Interviewer: Which surface does the binder cover? The target is a transposase IS4-like domain-containing protein from Dictyoglomus, possibly just one domain of it: MILLIESISLLLPLIPKGTVFIFDREFTYRRLMEFLKDKGMNFVIRLKKNVYVNEKLITMLPKGIYEGVLIHGIVANVYIRGYEVINGKEDFYAYVTSLPKESIE

The starting design is an antibody Fv: VH: EVQLVESGPGLVKPSETLSLTCTVSRFRDKLDIWTWIRQPPGKGLEWIGGILNFRNTYYSSWAKSRVTISVDTSKNQFSLKLSSVTAADTAVYYCARIGHDDGELQSGFDLWGQGTLVTVSS VL: DIQMTQSPSSLSASVGDRVTITCQSIKSSSNLLVGWYQQKPGKAPKLLIYEDDELQSGVPSRFSGSGSGTDFTLTISSLQPEDFATYYCAGHDLRTGITTFGQGTKVEIK

Structure prediction before any mutation:
């Protein structure tokens, strides 16, 4: 985590504001999301299935777009795709993002 | 350091209600799952049920008709009531917690009480 | 409720041995997260592994978890005298909120 934030910090002068950072689920950290928001950046991060959204377990929520919800202790938008079979393997797909609903759709 | 302590009667008569309380040194927040687990003498662990957000309960299939789990946040306590007990309900009863890290459920009982033996006997 | 079948029910081993305990769910584990627990007589269980393969803080690195789908394994790479105990797996079904323990595996000194 610290190394990732430090690496991004070194590159920030070269990166336009509003740039969308895309991460896999091992990067779902409050500190990373807060850092990107503070620097005027956007993110899309895949969520693990053991995450709370508005104090409910994400696997118990219907698929759809959830605006302004509490996740990892911050307020963000969440897109729940639900269970899908990709490459012969069923898995759960959901994302946290700083992007508005219109950009998710 | 969060600690859990079970309390309640050690002897319960058949057909009566077993009532136990777990005292928690503090409730950290709503996202921990507060849980009851039992172990009959010489046998394995058996999950009874748990409570999330001080209101959402989850019970094993055998427990649904007989068990109520509740929380009293003002007393730092959560409770088990098991109705219509028989000798098969004789066990050591543990309270336990599933914790979370920054809104991520760890799916492991990371804290346990020391257990209390409840004997069902006429 | 998900069933967790643990094997063997008991084993005998010597200090320094590699010990492997398995746990099998009947259904696919797409929602299942497995934990492993150690219990000594007269004591409450102790968490060793959570989320299938994550080592709990303060647990020695000789303990490891692995597995996916329906098959999960706890490994003790070099058995120590304090490791003679009973071990349990538990499956936590994230869709239902229900947890199920395996039957247990007693590890005895040979």
């Amino acid at each position: 985590m610290i190394l990732l934030i430090e690496s991004i910090s070194l590159l920030l002068p070269l990166i336009p504001k509003g740039t969308v950072f895309i991460f896999d689920r091992e990067f779902t950290y409050r500190r990373l999301m807060e850092f990107l928001k503070d620097k005027g950046m956007n993110f899309v991060i895949r969520l693990k299935k053991n995450v709370y959204v508005n104090e409910k377990l994400i696997t118990m929520l219907p698929k759809g777009i959830y605006e302004g919800v509490l996740i990892h202790g911050i307020v963000a938008n969440v897109y729940i795709r639900g269970y899908e079979v990709i490459n012969g393997k069923e898995d759960f797909y959901a994302y946290v993002t700083s992007l508005p609903k219109e950009s998710i759709e | 350091e969060v600690q859990l302590v079970e309390s309640g009667p050690g002897l319960v008569k058949p057909s009566e209600t077993l009532s136990l309380t777990c005292t928690v040194s503090r409730f950290r927040d709503k996202l921990d799952i507060w849980t009851w687990i039992r172990q009959p003498p010489g046998k394995g662990l058996e999950w009874i049920g748990g409570i999330l957000n001080f209101r959402n309960t989850y019970y094993s299939s055998w427990a649904k008709s007989r068990v109520t789990i509740s929380v009293d946040t003002s007393k730092n306590q959560f409770s088990l009531k098991l109705s219509s007990v028989t000798a098969a309900d004789t066990a050591v009863y543990y309270c336990a917690r599933i914790g979370h890290d920054d809104g991520e459920l760890q799916s492991g009982f990371d804290l346990w009480g020391q257990g209390t033996l409840v004997t069902v006997s006429s | 409720d998900i069933q967790m079948t643990q094997s063997p029910s008991s084993l005998s081993a010597s200090v320094g041995d590699r010990v492997t305990i398995t746990c099998q769910s009947i259904k696919s584990s797409s929602n299942l997260l497995v934990g492993w627990y150690q219990q000594k007589p007269g004591k409450a269980p102790k968490l060793l592994i959570y989320e299938d393969d994550e080592l709990q803080s303060g647990v020695p690195s000789r303990f490891s978890g692995s597995g996916s789908g329906t098959d999960f394994t706890l490994t003790i790479s070099s058995l120590q005298p304090e490791d003679f105990a009973t071990y349990y797996c538990a499956g936590h079904d994230l869709r239902t909120g229900i947890t199920t323990f395996g039957q247990g595996t007693k590890v005895e000194i040979k």

Designer: Mostly a run of loop residues between Lys48 and Leu57, flanked by Arg30, Thr59, Met60, His72 and Tyr83. Those are target residues, which take no prefix, while H: and L: mark the antibody's heavy and light chains, each numbered sequentially. Every structure here is modelled, and every verdict on binding is a prediction from that model, not a measurement.

Interviewer: What does the first round, H:E104D/H:L105R, do?

Designer: It is predicted to weaken binding greatly. In CDR-H3, H:Glu104 forms a salt bridge with Lys48, while H:Leu105 hydrogen-bonds to Asn50 through its backbone and rests against Tyr52 and Leu57. The variant has no reliable pose. Aspartate shortens the acid's reach and arginine brings charge to a greasy spot, so either could be responsible.

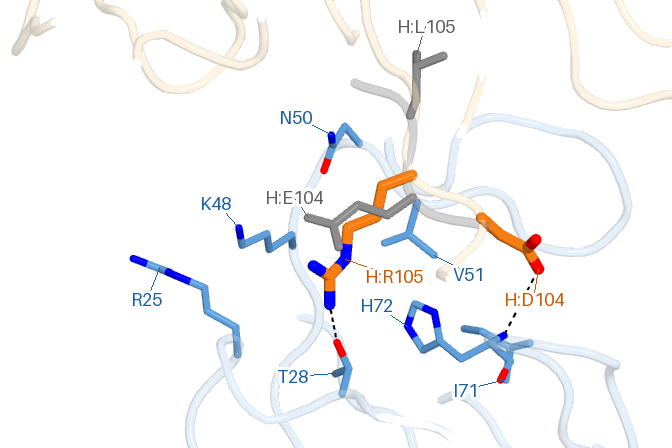
H:L105R/H:E104D near Lys48 and Asn50, with old side chains gray, new ones orange and target residues blue. Here and below, any dashes link polar atoms that lie close in one sampled model; the text follows the consensus of the predictions, so the two can differ.

Interviewer: And H:N53Y/H:L105A/L:T96S?

Designer: Predicted affinity decreases sharply, and the model cannot place the antibody with confidence. H:Asn53 in CDR-H2 only grazes Glu55, as L:Thr96 in CDR-L3 does Met60. That makes the loss of leucine's bulk against Tyr52 and Leu57 the likeliest cause, though it isn't isolated.

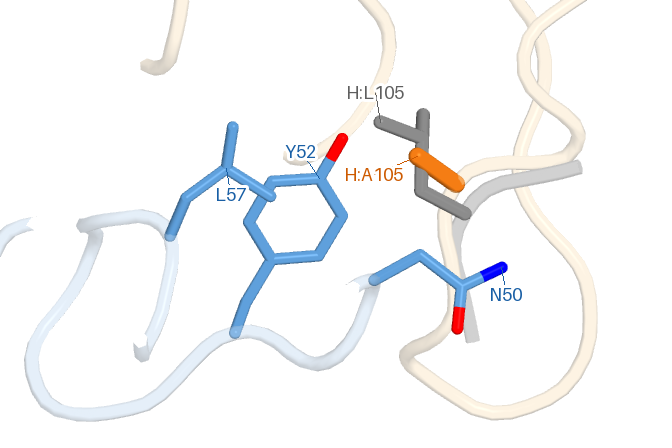
H:L105A beside Asn50, Tyr52 and Leu57.

Interviewer: How about H:H100Y/H:D102E/L:S29G?

Designer: The predicted effect is negative. In CDR-H3, H:Tyr100 presses on Tyr52, which histidine only brushes, and L:Gly29 in CDR-L1 comes just within reach of Lys49. But H:Glu102 loses aspartate's salt bridge with Arg30 and its packing on His72, keeping only the backbone hydrogen bond to that histidine. The longer acid may fit poorly.

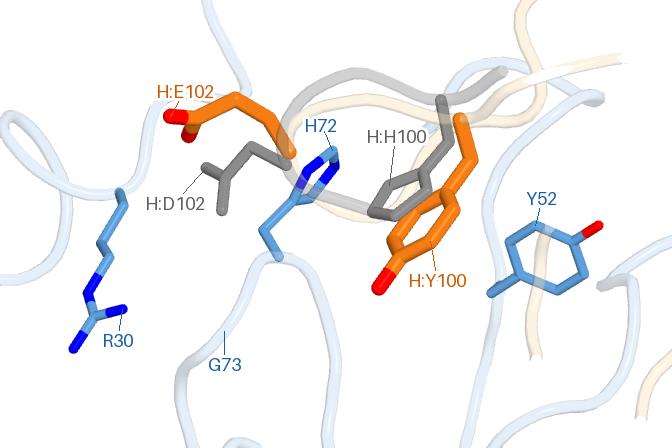
H:D102E/H:H100Y with Arg30, Tyr52 and His72.

Interviewer: What happens with H:L52V/L:L94Q?

Designer: It is predicted to bind much worse, with no trustworthy pose. H:Leu52 in CDR-H2 normally leans on Tyr52, and L:Leu94 in CDR-L3 lies against Lys49 and Asn50, its backbone bonded to Thr59. Valine is shorter and glutamine more polar, so both may give up nonpolar contact.

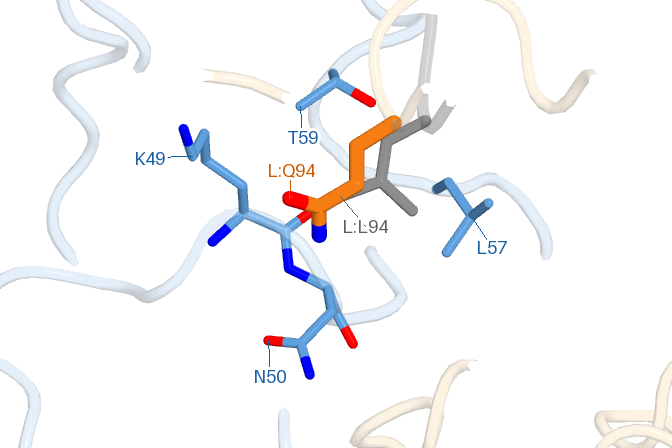
L:L94Q among Lys49, Asn50, Leu57 and Thr59.

Interviewer: And H:L31V/H:L105P/L:L33M?

Designer: The predicted effect is strongly negative, and the pose is uncertain. In the starting design, H:Leu31 in CDR-H1 touches Tyr52 and Glu55, and L:Leu33 in CDR-L1 touches Asn50. Proline has no amide hydrogen, so at H:105 it could disrupt the backbone pairing with Asn50, although the other mutations may contribute.

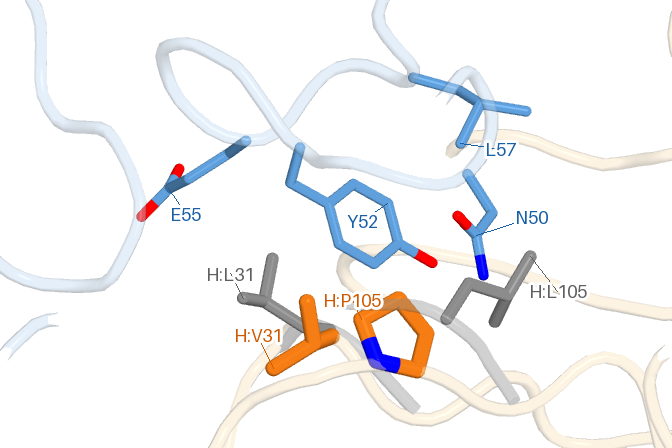
H:L105P/H:L31V laid onto the earlier design's pose, near Asn50, Tyr52, Glu55 and Leu57.

Interviewer: What about H:Y58L/L:E51Q?

Designer: Predicted affinity is about the same. Leucine in CDR-H2 gives up tyrosine's contact with Met60, and glutamine in CDR-L2 merely skims Asn50, where glutamate makes a hydrogen bond. Those contacts may be dispensable, or offset by H:Glu104 now reaching Val51. The starting design remains the current lead.

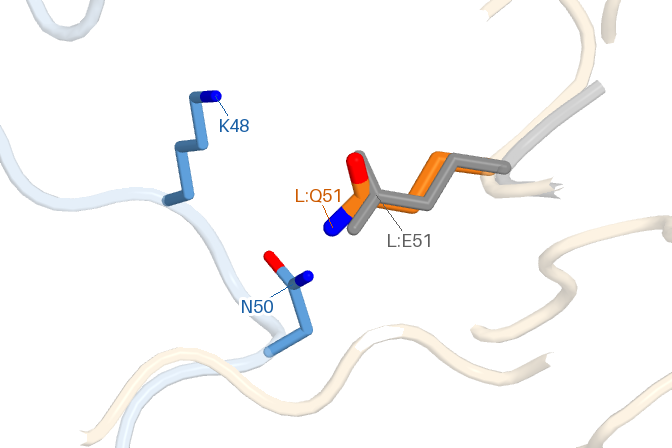
L:E51Q next to Lys48 and Asn50.

Interviewer: How does H:L52H/H:L105H fare?

Designer: It is predicted to weaken binding severely, and no dependable pose emerges. Both leucines lie against Tyr52. Histidine is flatter and more polar, and probably replaces that hydrophobic cover badly at one or both positions.

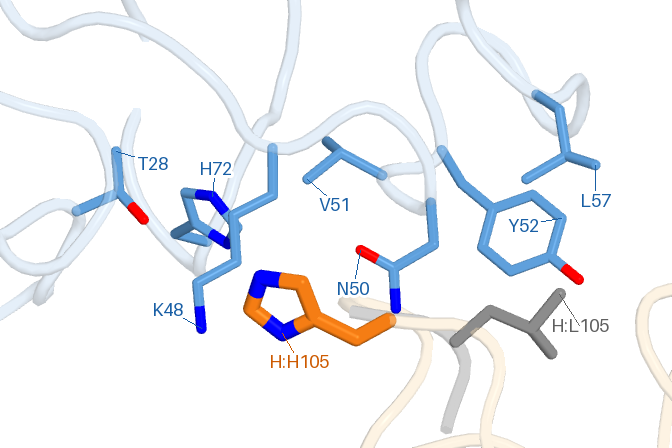
H:L105H with Asn50, Tyr52 and Leu57.

Interviewer: And H:E104F/L:R95L?

Designer: Predicted affinity decreases. H:Phe104 spreads over Thr28, Lys48, Asn50, Val51 and His72, but cannot make the salt bridge with Lys48. In CDR-L3, leucine abandons arginine's contact with Tyr83 and only grazes Thr59 and Met60. The broader packing apparently fails to repay those losses.

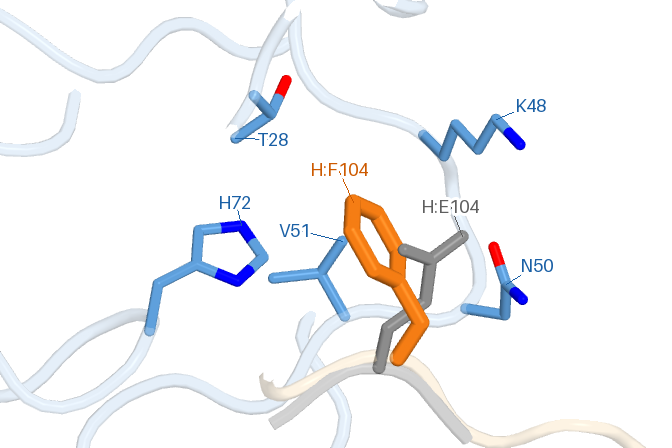
H:E104F amid Thr28, Lys48, Asn50, Val51 and His72.

Interviewer: What comes of H:G103M/L:L94E?

Designer: The variant is predicted to bind far worse and has no settled pose. H:Gly103 in CDR-H3 pairs backbone to backbone with Tyr52, a close approach that a side chain might obstruct. Glutamate also puts charge where L:Leu94 supplies nonpolar contact, though Lys49 is nearby. The effects can't be separated.

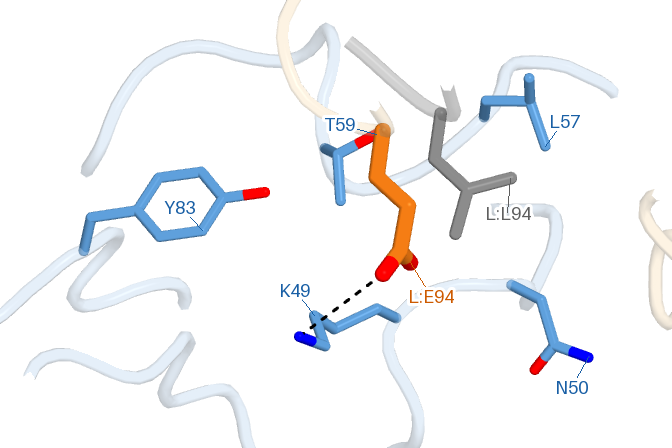
L:L94E near Lys49, Asn50 and Thr59.

Interviewer: And H:K30Q/H:L52Y/L:G97R?

Designer: This is predicted to weaken binding. In CDR-H1, the salt bridge from H:Lys30 to Glu55 becomes a neutral hydrogen bond. H:Tyr52 still touches the target's Tyr52 and adds a bond to Leu57's backbone, but H:Tyr58 loses Met60. L:Arg97 in CDR-L3 makes only glancing contact with Leu57 and Met60. The losses seem to outweigh the gains.

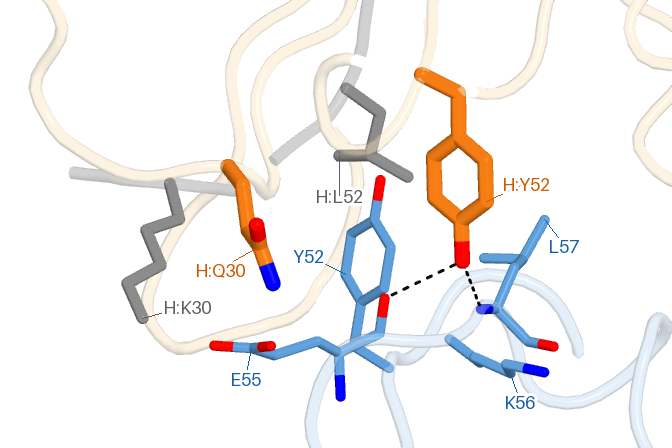
H:L52Y/H:K30Q beside Tyr52, Glu55 and Leu57.

Interviewer: What about H:L31F/H:L52F/L:R95P?

Designer: The predicted effect is negative. Both phenylalanines keep contact with Tyr52, but H:Phe31 no longer touches Glu55, and L:Pro95 meets Thr59 where arginine meets Tyr83. Larger rings around Tyr52 show no evident benefit, though the proline could mask one. We still have the starting design as the current lead.

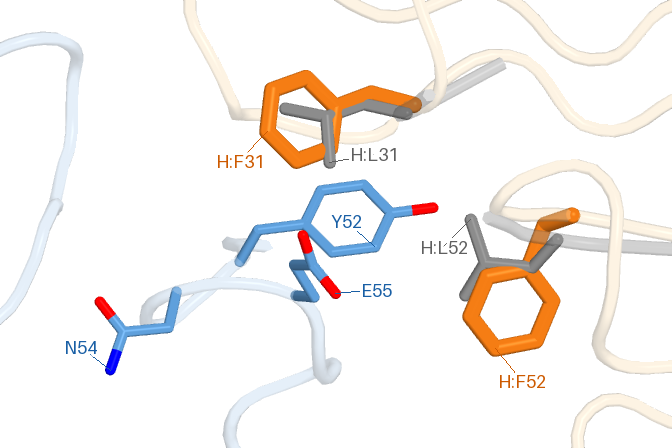
H:L31F/H:L52F with Tyr52, Asn54 and Glu55.

Interviewer: How does L:L32I/L:H92F turn out?

Designer: Predicted affinity increases, making this the current lead. L:His92 in CDR-L3 has no steady contact, whereas phenylalanine settles against Leu57, a plausible hydrophobic gain. L:Ile32 newly brushes Lys49, and CDR-L1 rearranges its contacts: the backbone of L:Ser29 bonds to Lys49, and L:Asn31 switches from Tyr83 to Glu90. The salt bridge from H:Lys30 to Glu55 drops out. Neither mutation can take sole credit.

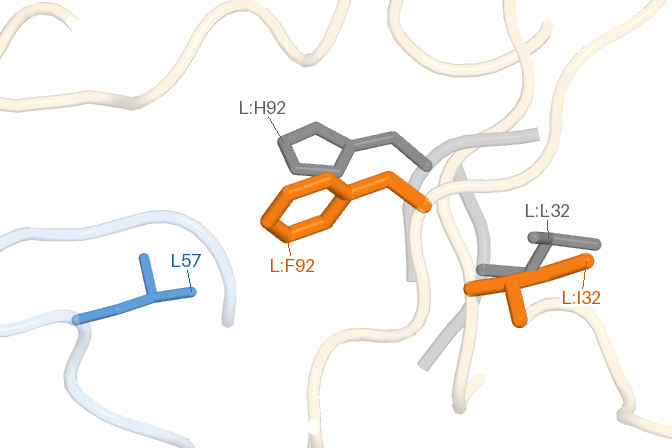
L:H92F/L:L32I, shown with Leu57.

Interviewer: On that background, what does H:G103M/L:F92K/L:G97R do?

Designer: Predicted affinity decreases steeply, and the pose is unreliable. Lysine replaces the ring against Leu57 with a charged chain, arginine adds bulk near Met60, and methionine may again crowd the backbone pairing with Tyr52.

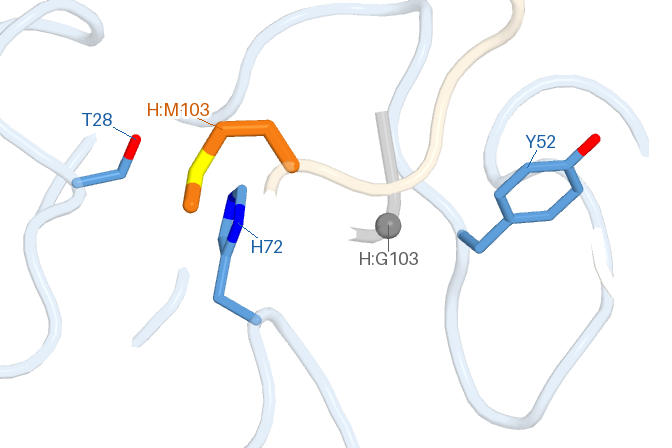
H:G103M laid onto the earlier design's pose, near Thr28, Tyr52 and His72.

Interviewer: And H:G103P/L:S30K?

Designer: It is predicted to bind much worse, with no convincing placement. Proline restricts the backbone that glycine presents to Tyr52. In CDR-L1, L:Ser30 hydrogen-bonds to Lys49 and to Glu90's backbone, and lysine would bring a long, positive side chain close to Lys49 and Lys89. Either change could be costly.

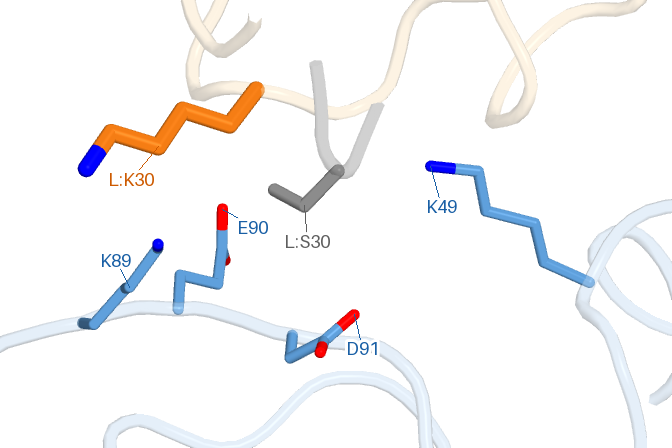
L:S30K laid onto the earlier design's pose, beside Lys49, Lys89, Glu90 and Asp91.

Interviewer: What about L:S29G/L:S30Y/L:L94F?

Designer: The predicted effect is roughly neutral, so the current lead stays. The hydrogen bonds from both serines disappear, but L:Tyr30 rests on Lys89 and L:Asn31 returns from Glu90 to Tyr83. L:Phe94 preserves leucine's contacts with Lys49 and Thr59 and also reaches Asn50, suggesting that this position accepts a larger hydrophobe.

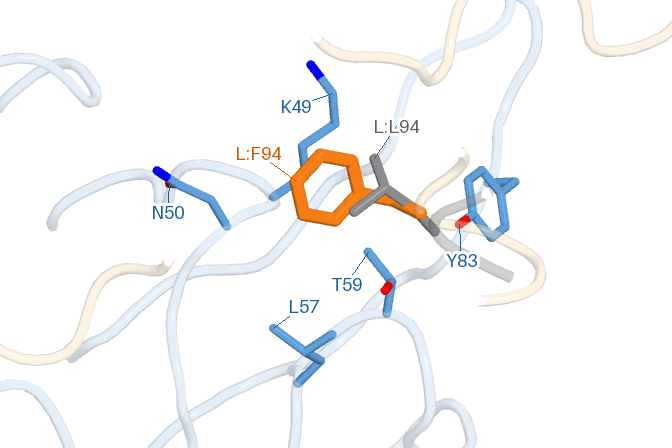
L:L94F with Lys49, Asn50 and Thr59.

Interviewer: And H:G103D/L:L94Q?

Designer: The predicted effect is heavily negative, and the model finds no firm pose. Aspartate adds bulk and charge where glycine meets Tyr52, while glutamine puts a polar group in leucine's place against Lys49 and Thr59. Both echo earlier losses, but neither appears alone.

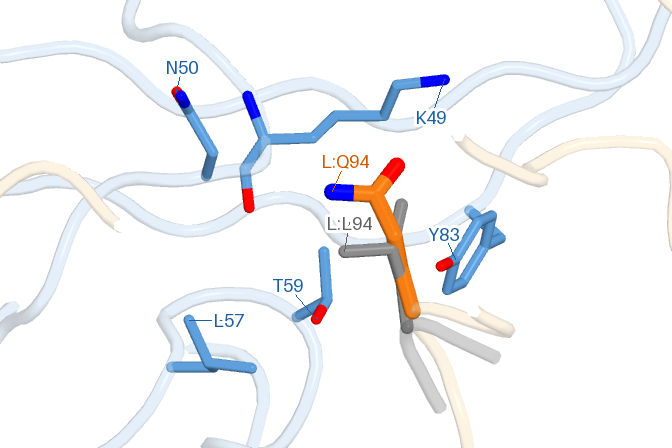
L:L94Q near Lys49, Leu57 and Thr59.

Interviewer: What does H:L105Q/L:S29R/L:N31G give?

Designer: Predicted affinity decreases greatly. Yet H:Gln105 keeps leucine's contacts and adds a hydrogen bond to Tyr52, and H:Lys30 regains Glu55. In CDR-L1, L:Arg29 loses the bond to Lys49 and L:Gly31 the bond to Glu90. Burying a polar amide at H:105 may carry a penalty, but the contacts don't account for so large a drop.

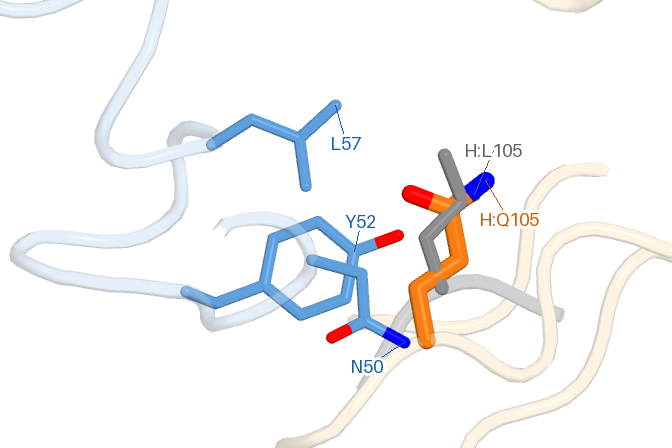
H:L105Q against Asn50, Tyr52 and Leu57.

Interviewer: And H:S107G/L:S29N/L:N31E?

Designer: It is predicted to strengthen binding, and becomes the current lead. L:Asn29 keeps the backbone bond to Lys49. L:Glu31 trades the hydrogen bond with Glu90 for packing on Tyr83, despite lying near Glu90's like charge. Neither serine nor glycine at H:107 in CDR-H3 holds the target, so any effect there is probably indirect. Elsewhere H:Asn53, H:Asp102 and L:Leu33 gain contact with Glu55, His72 and Asn50 respectively, while H:Glu104 leaves His72. The benefit may come from a better overall seating.

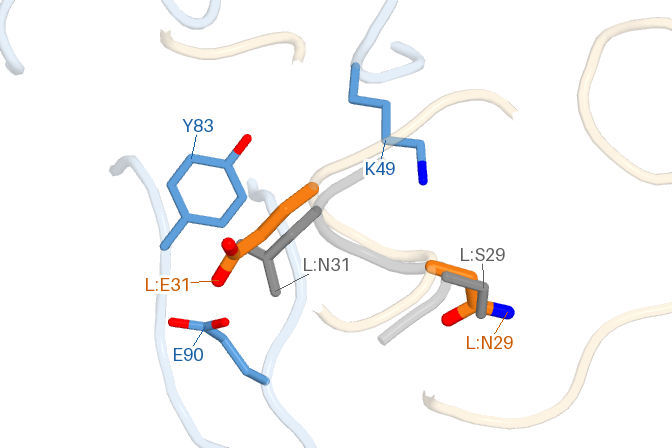
L:N31E/L:S29N with Lys49, Tyr83 and Glu90.

Interviewer: Which design is best overall?

Designer: That one, carrying H:S107G/L:S29N/L:N31E/L:L32I/L:H92F. It is predicted to bind far better than the starting design, with moderate confidence in the modelled interface. Its sequence is: VH: EVQLVESGPGLVKPSETLSLTCTVSRFRDKLDIWTWIRQPPGKGLEWIGGILNFRNTYYSSWAKSRVTISVDTSKNQFSLKLSSVTAADTAVYYCARIGHDDGELQGGFDLWGQGTLVTVSS VL: DIQMTQSPSSLSASVGDRVTITCQSIKSNSEILVGWYQQKPGKAPKLLIYEDDELQSGVPSRFSGSGSGTDFTLTISSLQPEDFATYYCAGFDLRTGITTFGQGTKVEIK

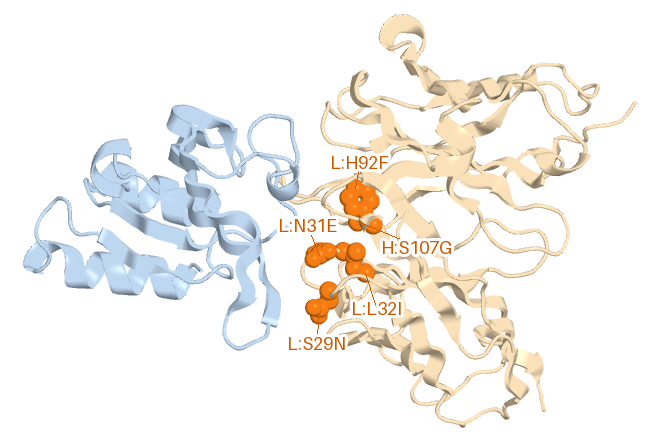
The whole final complex, with the target pale blue, the binder pale orange and side chains that differ from the start as orange spheres.

Interviewer: So what does this target want from a binder?

Designer: The predictions favor a CDR-H3 that pairs its backbone with Asn50 and Tyr52, using glycine at H:103 and leucine at H:105. Beside these, they favor aspartate at H:102 for Arg30 and glutamate at H:104 for Lys48.

Around that core they favor hydrophobic side chains: leucines at H:31 and H:52 against Tyr52, phenylalanine at L:92 against Leu57, and leucine or phenylalanine at L:94 against Lys49 and Thr59. The best design also keeps CDR-L1 backbone bonds to Lys49, glutamate at L:31 and arginine at L:95 against Tyr83, and lysine at H:30 paired with Glu55.

They argue against any of the tested replacements at H:103 or H:105, against polar side chains at L:94, and against trading salt bridges for extra packing. Because every round combines mutations, these are patterns across variants, and no single substitution is tested on its own.